Q: A valine sits in a loop of the target, a small hydrophobic side chain at a site rich in acidic residues. The target is a DUF2442 domain-containing protein from Eubacteriales, possibly just one domain of it, and the binder is a nanobody, numbered sequentially rather than by an antibody scheme.

Target: MAGKKQEKDIPMIQTVTPLDHYRLHIELGSGSVLELNMENRLRTNRYCDLNSDAVFRSAVTDGTKIIFATGDNDELEIFAREAVGMAMKAPGESVCILHIQPLENGRLRLEMKSGSTLTLNMENRLHTIRYSPLKEPEVLQSVSTDGENLFFGDVLNIDAEELTNLALTVPPAVKENEAK

Starting nanobody: QVQLVESGGGLVQAGGSLRLSCAASGNLFDILYMGWYRQTPGSQRELVATIAKSASIGAGNTNYVDSVKGRFTISGDNAKNTVYLQMSSLKPEDTAVYYCNLLQRGPSRRGVEKYWGQGTQVTVSS

Structure prediction before any mutation:
Amino acid sequence: MAGKKQEKDIPMIQTVTPLDHYRLHIELGSGSVLELNMENRLRTNRYCDLNSDAVFRSAVTDGTKIIFATGDNDELEIFAREAVGMAMKAPGESVCILHIQPLENGRLRLEMKSGSTLTLNMENRLHTIRYSPLKEPEVLQSVSTDGENLFFGDVLNIDAEELTNLALTVPPAVKENEAK
Amino acid sequence: QVQLVESGGGLVQAGGSLRLSCAASGNLFDILYMGWYRQTPGSQRELVATIAKSASIGAGNTNYVDSVKGRFTISGDNAKNTVYLQMSSLKPEDTAVYYCNLLQRGPSRRGVEKYWGQGTQVTVSS
Repeated sequence: MAGKKQEKDIPMIQTVTPLDHYRLHIELGSGSVLELNMENRLRTNRYCDLNSDAVFRSAVTDGTKIIFATGDNDELEIFAREAVGMAMKAPGESVCILHIQPLENGRLRLEMKSGSTLTLNMENRLHTIRYSPLKEPEVLQSVSTDGENLFFGDVLNIDAEELTNLALTVPPAVKENEAK
Repeated sequence: QVQLVESGGGLVQAGGSLRLSCAASGNLFDILYMGWYRQTPGSQRELVATIAKSASIGAGNTNYVDSVKGRFTISGDNAKNTVYLQMSSLKPEDTAVYYCNLLQRGPSRRGVEKYWGQGTQVTVSS
């Protein structure tokens, strides 16, 4: 048997799917989903080749980054952390979360001024001390933002850096023999 | 080392059809995509079509440049590590050298490797 990855070695990027209007649908290893708006970056030297619909729709992932078919040009690559960063803020701007919608199963949809959305999966973190208050629907529903932070009443505050880390990382699975 | 061997090019009248093949061999580990490019003298290679190897991709598995949509079809035979380009309704502006391209994840899992074939000439006469 070749040295294939075990199931526990979940890639940061599970899938990438190009959508209309220069958007990428990205399923992250955390179970979070990023819909990345690339339209606001097409005028930059780094991303201008994506103006070609064929190049944009060539997107694939090796599990750590998104790669586009650029032919003779140097590879155009977007690493997972870069993708989340581009979603959190447009070029030259600060983080700006416009709207937060609590969803079922411990998920939150964040809509950013950049035109991107992040559906953050908190379900696999509800067993931890820090995030266990989100098990209560009234706590989850209490979410608000000042544009850069999430506030769940007076119980929990999550800043943009923590949001990024939550989107990119998978917590260790809770094992049965660890309970009590 | 990976080798790509294209075949199927030739001379055809406008409105005709050709089928290109590209067989990959060598140290194939984890192919991310295969595709076809074409080139005329004095120009860079132009993307024509790609086929992604991702297991989770539904209808978005293949991709085409607008100038060939509806006329060209890319397909693959995973058992033979071969991709095909079925070209129909050929026009003189499709005249070019057609190159096969392969991108794979290297054995270190940190790098990607890109390979090109030698090309096959397609000439469409009016």

How do the two meet?

A: Every structure and outcome here is computed, with no binding measurements behind it. That valine is the target's V60, and the binder's Y33 rests against it and A69. The binder's L32 and R105 meet the target's D62, while its R45 and K114 form salt bridges with D72 and E75. Each candidate makes one or more swaps in the running best, initially this starting nanobody, and is compared with it.

Q: What happens with K53M in CDR2, plus S108R and K114R in CDR3?

A: The combination is predicted to be severely damaging, and the complex no longer has a reliable pose. The binder's K53 and S108 have no consistent contact beforehand, whereas K114 pairs with the target's E75 and hydrogen-bonds to the G71 backbone. With the swaps made together, none can be singled out. The starting design stays.

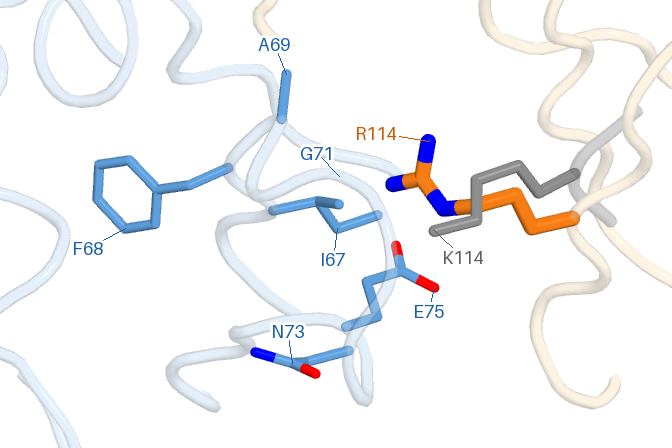
The binder's K114R is shown near the target's G71, N73 and E75, with the old side chain gray, the new one orange and target residues blue. Only one of the repeated predictions is pictured each time, with dashes for its possible hydrogen bonds; the text goes by what most predictions agree on, which may be fewer bonds.

Q: What about V112Y, in CDR3?

A: It is predicted to be damaging and is dropped. Valine only grazes the target's D62, I67 and E77, while the larger tyrosine lies against K65, I67, E75 and E77. However, the binder's K114 loses its salt bridge to E75, which may cost more than the added packing returns.

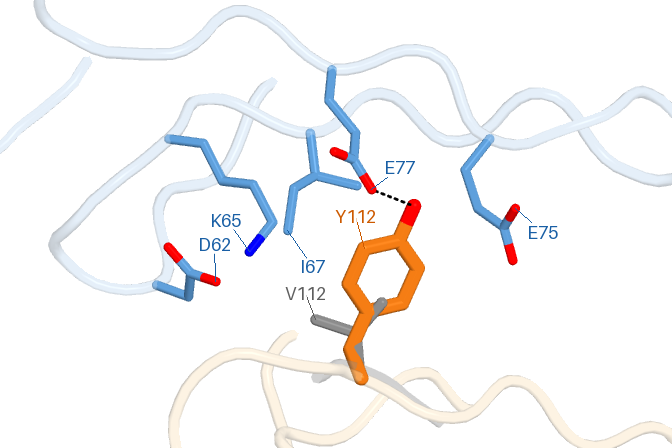
V112Y is shown with the target's D62, K65, I67, E75 and E77.

Q: And L32T, in CDR1?

A: Severe damage is predicted, so leucine stays. It rests against the target's D62, whereas the threonine variant cannot be placed with confidence. Threonine is shorter and more polar, and perhaps cannot supply the surface this position needs.

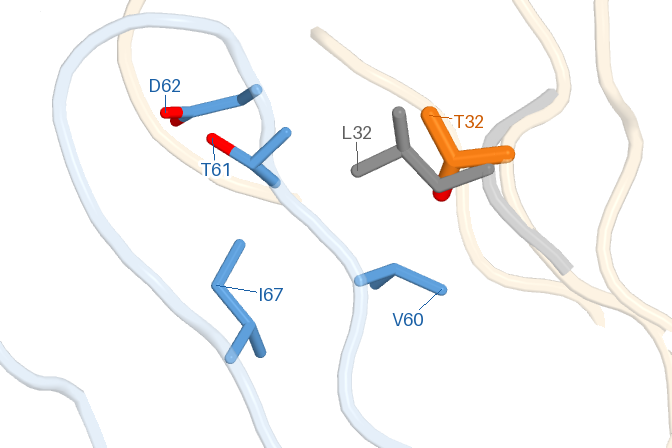
L32T is laid onto the earlier design's pose, beside the target's V60, T61, D62 and I67.

Q: How does a candidate with Y33R, K53S and V112Y fare?

A: It is predicted to be advantageous and becomes the running best. The binder's R33 keeps tyrosine's contacts with the target's V60 and A69, and adds a salt bridge to E75 and hydrogen bonds to the backbone of S58 and I67. Y112 lies against K65, I67, E75 and E77, now also hydrogen-bonding to E77. Position 53 stays clear of the target.

Elsewhere, the binder's L32 reaches V60 and its L47 reaches A69, while Y37 and K114 lose their hydrogen bonds to the G71 backbone. This candidate alone cannot divide the credit among its swaps.

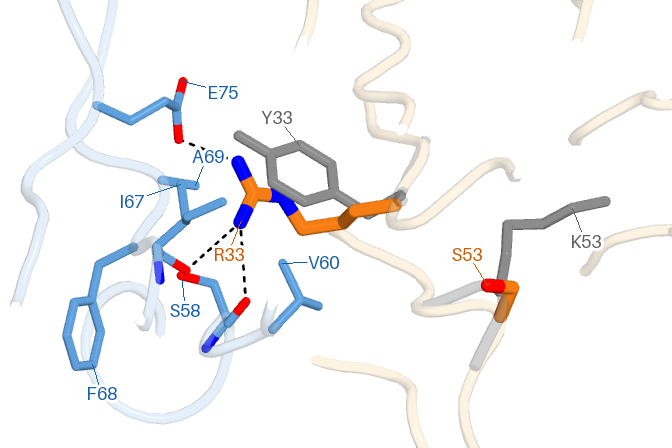
Y33R and K53S are shown with the target's S58, V60, I67, A69 and E75.

Q: What if R33Y restores the tyrosine in CDR1?

A: That reversal is predicted to be damaging, so arginine stays. Tyrosine still meets the target's V60 and A69, but the E75 salt bridge and the bonds to S58 and I67 vanish. This isolates a benefit from R33, probably because its long stem can lie along nonpolar groups while its charged tip serves a carboxylate and backbone carbonyls.

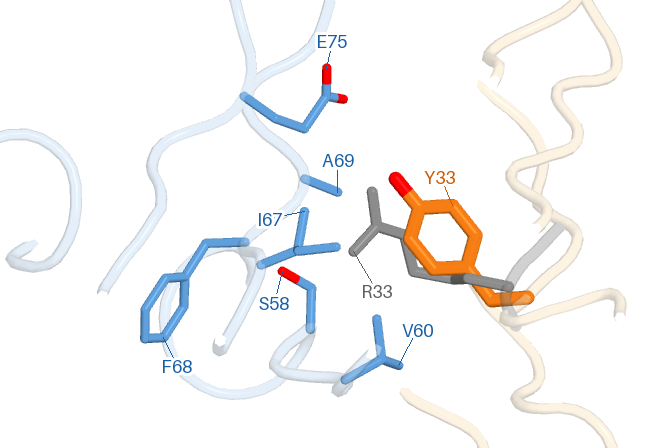
R33Y is shown with the target's S58, V60, I67, A69 and E75.

Q: Suppose R33Y comes with Y112V and, in CDR2, I57L?

A: Together they are predicted to be damaging, and none is kept. Position 33 again loses its polar contacts. Position 112 trades its spread across the target's K65, I67, E75 and E77 for contact with D62, and neither residue at binder position 57 engages the target consistently. Since R33Y hurts by itself, the effects of the other swaps remain unclear.

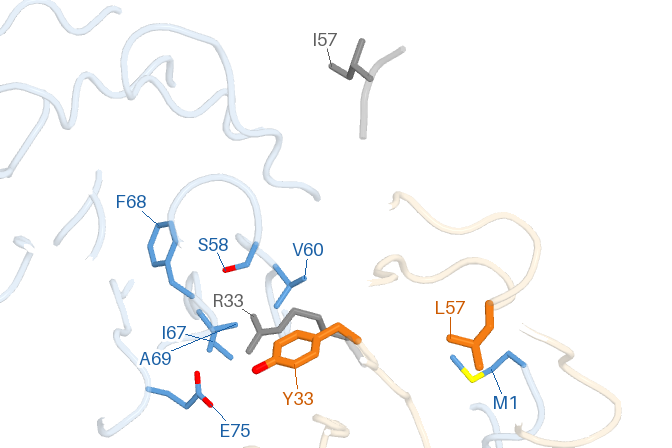
R33Y and I57L are shown with target residues including M1, S58, V60, I67 and E75.

Q: What does R109G do in CDR3?

A: This swap is predicted to be advantageous, giving a new running best. Arginine only brushes the target's D62, and glycine makes no lasting contact, so the contacts do not explain the gain. Glycine might let the loop bend more comfortably, but that is conjecture.

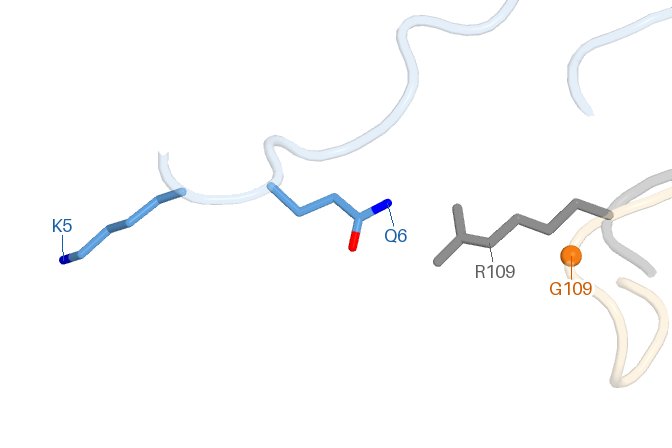
R109G is shown with the target's K5 and Q6.

Q: How about tryptophan in CDR1, with R33W?

A: The prediction is that it is damaging, and R33 remains. The broad ring contacts the target's V60, I67, F68, A69 and E75, but gives up arginine's salt bridge and backbone hydrogen bonds. As with tyrosine, aromatic surface appears to be a poor substitute for those polar interactions.

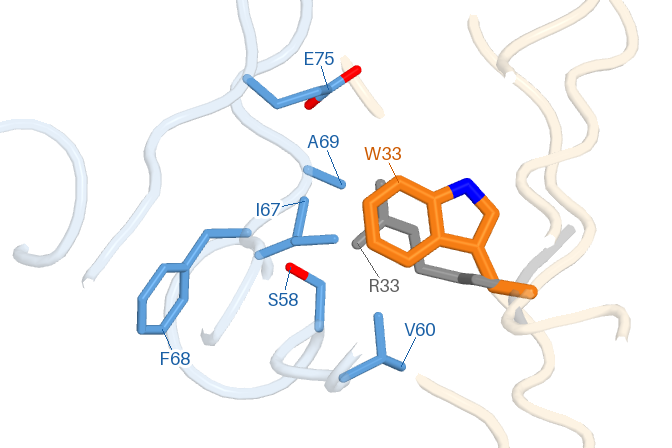
R33W is shown with the target's S58, V60, I67, F68, A69 and E75.

Q: What comes of A52L, in CDR2?

A: Leucine is predicted to be advantageous there, and it joins the running best. Alanine hardly reaches the target's V60, while leucine sits against it. The likely benefit is better burial of the valine by another hydrophobic side chain.

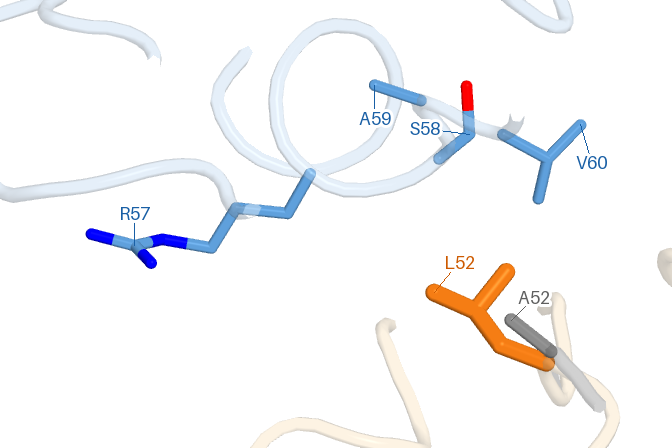
A52L is shown with the target's R57, S58, A59 and V60.

Q: And if that position takes isoleucine, L52I?

A: It is predicted to be tolerated, with essentially no change, so leucine is retained. Isoleucine keeps the contact with the target's V60 and also meets S58, while the binder's W116 comes away from D72. Either branching pattern seems able to cover the valine.

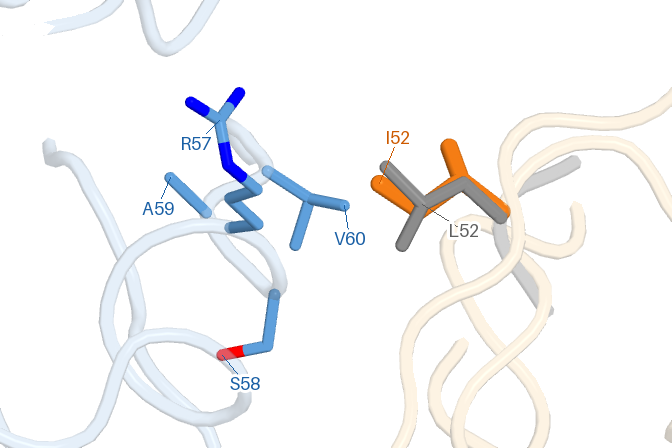
L52I is shown with the target's R57, S58, A59 and V60.

Q: What is the outcome of R33H?

A: Histidine is predicted to be severely damaging and is not kept. Of arginine's partners on the target, only V60 remains, with S58, I67, A69 and E75 all lost. The binder's W116 also leaves D72. Histidine is shorter and mostly uncharged at neutral pH, so it probably lacks both the reach and the charge to replace arginine.

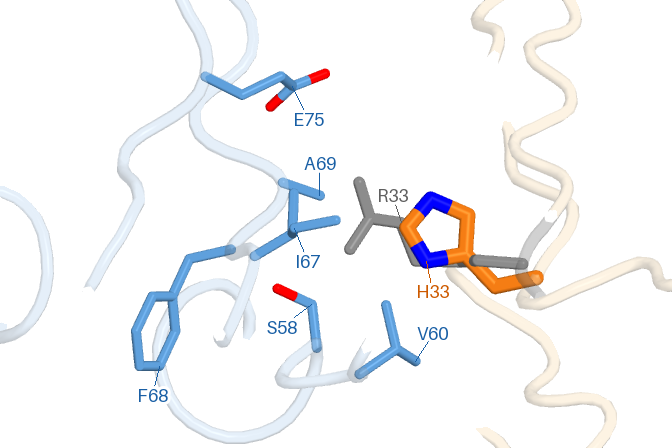
R33H is shown with the target's S58, V60, I67, A69 and E75.

Q: Next door, what about L32F?

A: It is predicted to be very damaging, leaving leucine in place. In the running best, L32 touches the target's V60 and D62, but phenylalanine keeps only D62. The binder's R33 also loses its packing against S58, and R105 its packing against D62. The rigid ring may displace its neighbours, which suggests that being hydrophobic is not enough here.

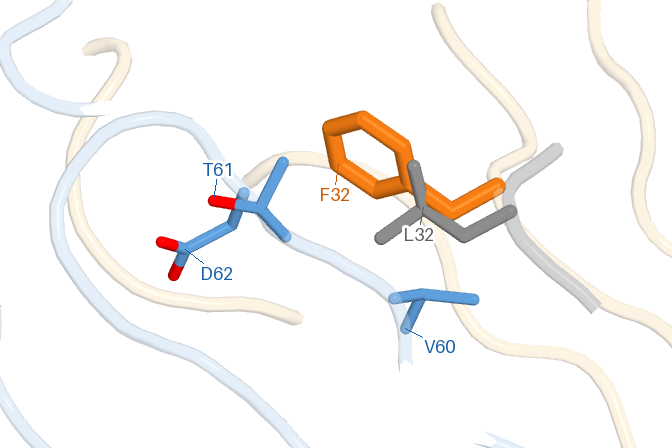
L32F is shown with the target's V60, T61 and D62.

Q: How does L103F fare in CDR3?

A: This candidate is predicted to be damaging, so the running best stands. Leucine lies against the target's I67, and phenylalanine extends that contact to V60 and E75. The contacts alone do not account for the decline, though the ring might crowd R33, which uses the same target residues.

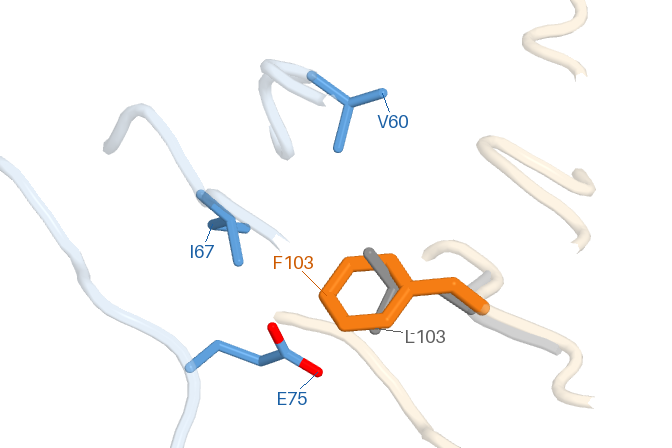
L103F is shown with the target's V60, I67 and E75.

Q: What about A55D in CDR2, with R105L and K114R in CDR3?

A: The set is predicted to be tolerated, making no real difference, and is not carried forward. Binder position 55 stays out of contact. L105 still rests against the target's D62 but cannot make arginine's hydrogen bond to its backbone. R114 keeps the E75 salt bridge and exchanges lysine's bond to the D72 backbone for bonds to T70, G71 and N73.

Gains and losses could be cancelling. Still, K114R is acceptable in this setting, so its earlier appearance in a badly weakened candidate does not rule it out.

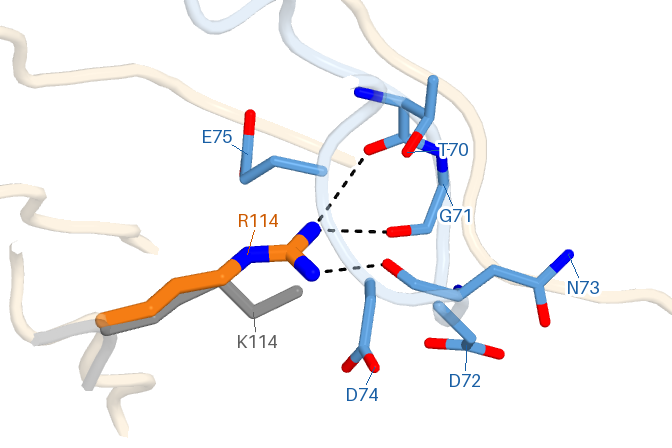
K114R is shown with the target's T70, G71, D72, N73 and E75.

Q: What does G111H do in CDR3?

A: Histidine is predicted to be tolerated, with no clear gain, so glycine stays. Both only skim the target's D62 and K65. The backbones of the binder's R110 and Y112 gain hydrogen bonds to T64 and D62, while W116 loses contact with D72. There seems to be room for a side chain here, but little for it to do.

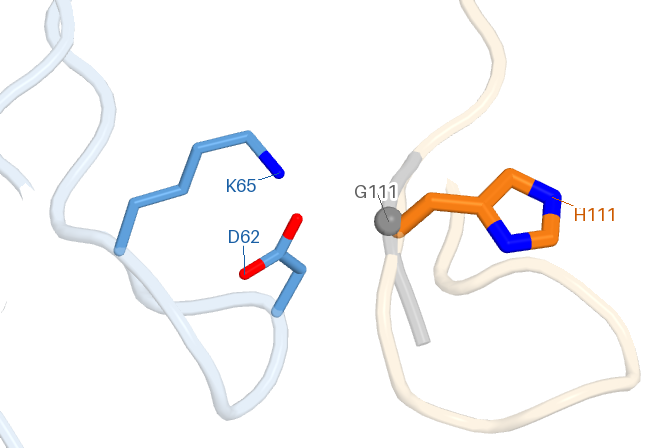
G111H is shown with the target's D62 and K65.

Q: And serine in CDR1, with L32S?

A: Heavy damage is predicted, and leucine is kept. Serine loses the target's D62 and scarcely reaches V60. The binder's L103 also parts from I67, and R105 loses its hydrogen bond to the D62 backbone. Taken with threonine and phenylalanine, this suggests that leucine's particular size and shape help seat the surrounding residues.

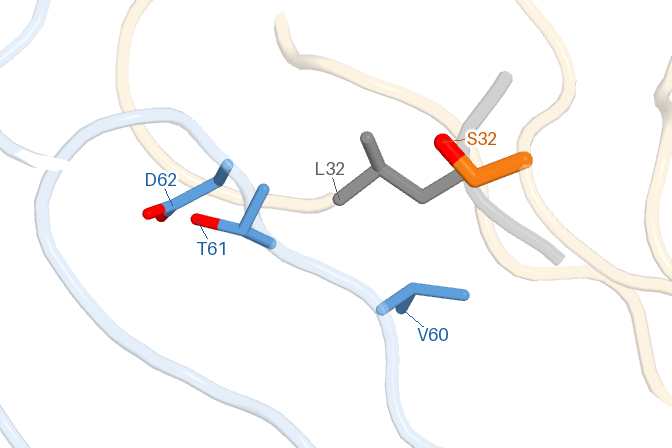
L32S is shown with the target's V60, T61 and D62.

Q: What happens with T50S, in CDR2?

A: It is predicted to be severely damaging, so threonine remains. Threonine makes only glancing contact with the target's S58 and A69, yet the serine variant has no dependable pose. Such light contacts do not explain so large an effect. The missing methyl group may support the binder's own local structure.

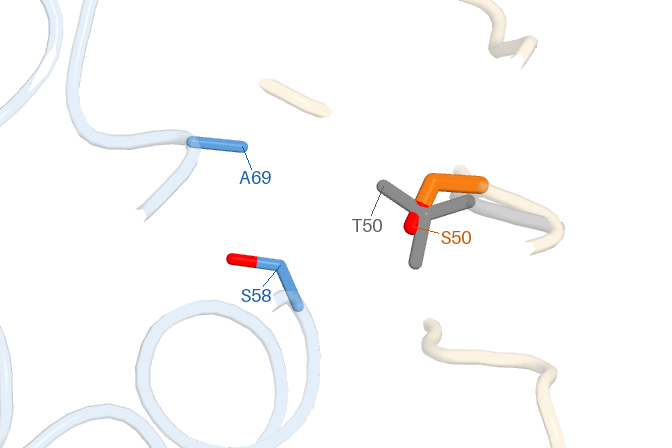
T50S is laid onto the earlier design's pose, beside the target's S58 and A69.

Q: Which design comes out best overall?

A: The one carrying Y33R, A52L, K53S, R109G and V112Y. It is predicted to be far better than the start, with a confidently modelled interface, although whether it really binds is unknown.

Final nanobody: QVQLVESGGGLVQAGGSLRLSCAASGNLFDILRMGWYRQTPGSQRELVATILSSASIGAGNTNYVDSVKGRFTISGDNAKNTVYLQMSSLKPEDTAVYYCNLLQRGPSGRGYEKYWGQGTQVTVSS

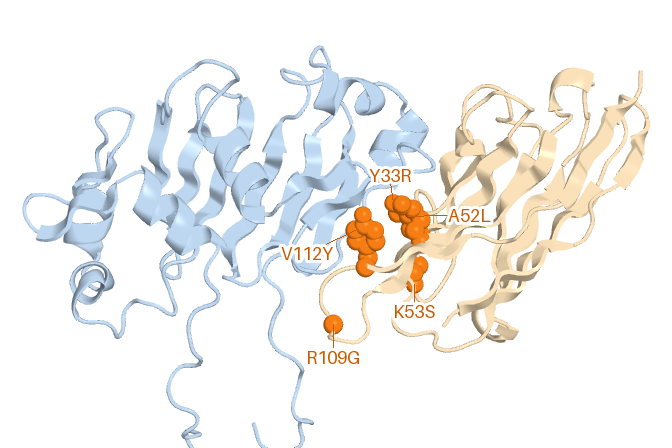
The whole final complex is shown with the target pale blue, the binder pale orange and the side chains that differ from the start as orange spheres.

Q: What does this target want from a binder?

A: The predictions favor aliphatic cover for the target's V60, from leucine at binder position 32 and leucine or isoleucine at 52, with L103 against the target's I67. At position 33 they favor arginine, which lies along V60 and A69 while bonding to E75 and the backbone of S58 and I67.

Around that centre, the modelled binder meets acidic residues with basic ones: R45 at D72, lysine or possibly arginine at 114 for E75, and R105 at D62, although 105 may be replaceable. Its framework L47 and N63 meet the target's helix. Y112 covers K65 and I67 and hydrogen-bonds to E77, but hurts when added alone to the starting design, so its value appears to depend on its setting.

The predictions also favor glycine over arginine at 109 and keeping threonine at 50. They argue against small polar residues or phenylalanine at 32, tyrosine, tryptophan or histidine at 33, and phenylalanine at 103. On this surface, a side chain that touches more of the target is often no improvement on one with suitable shape and charge.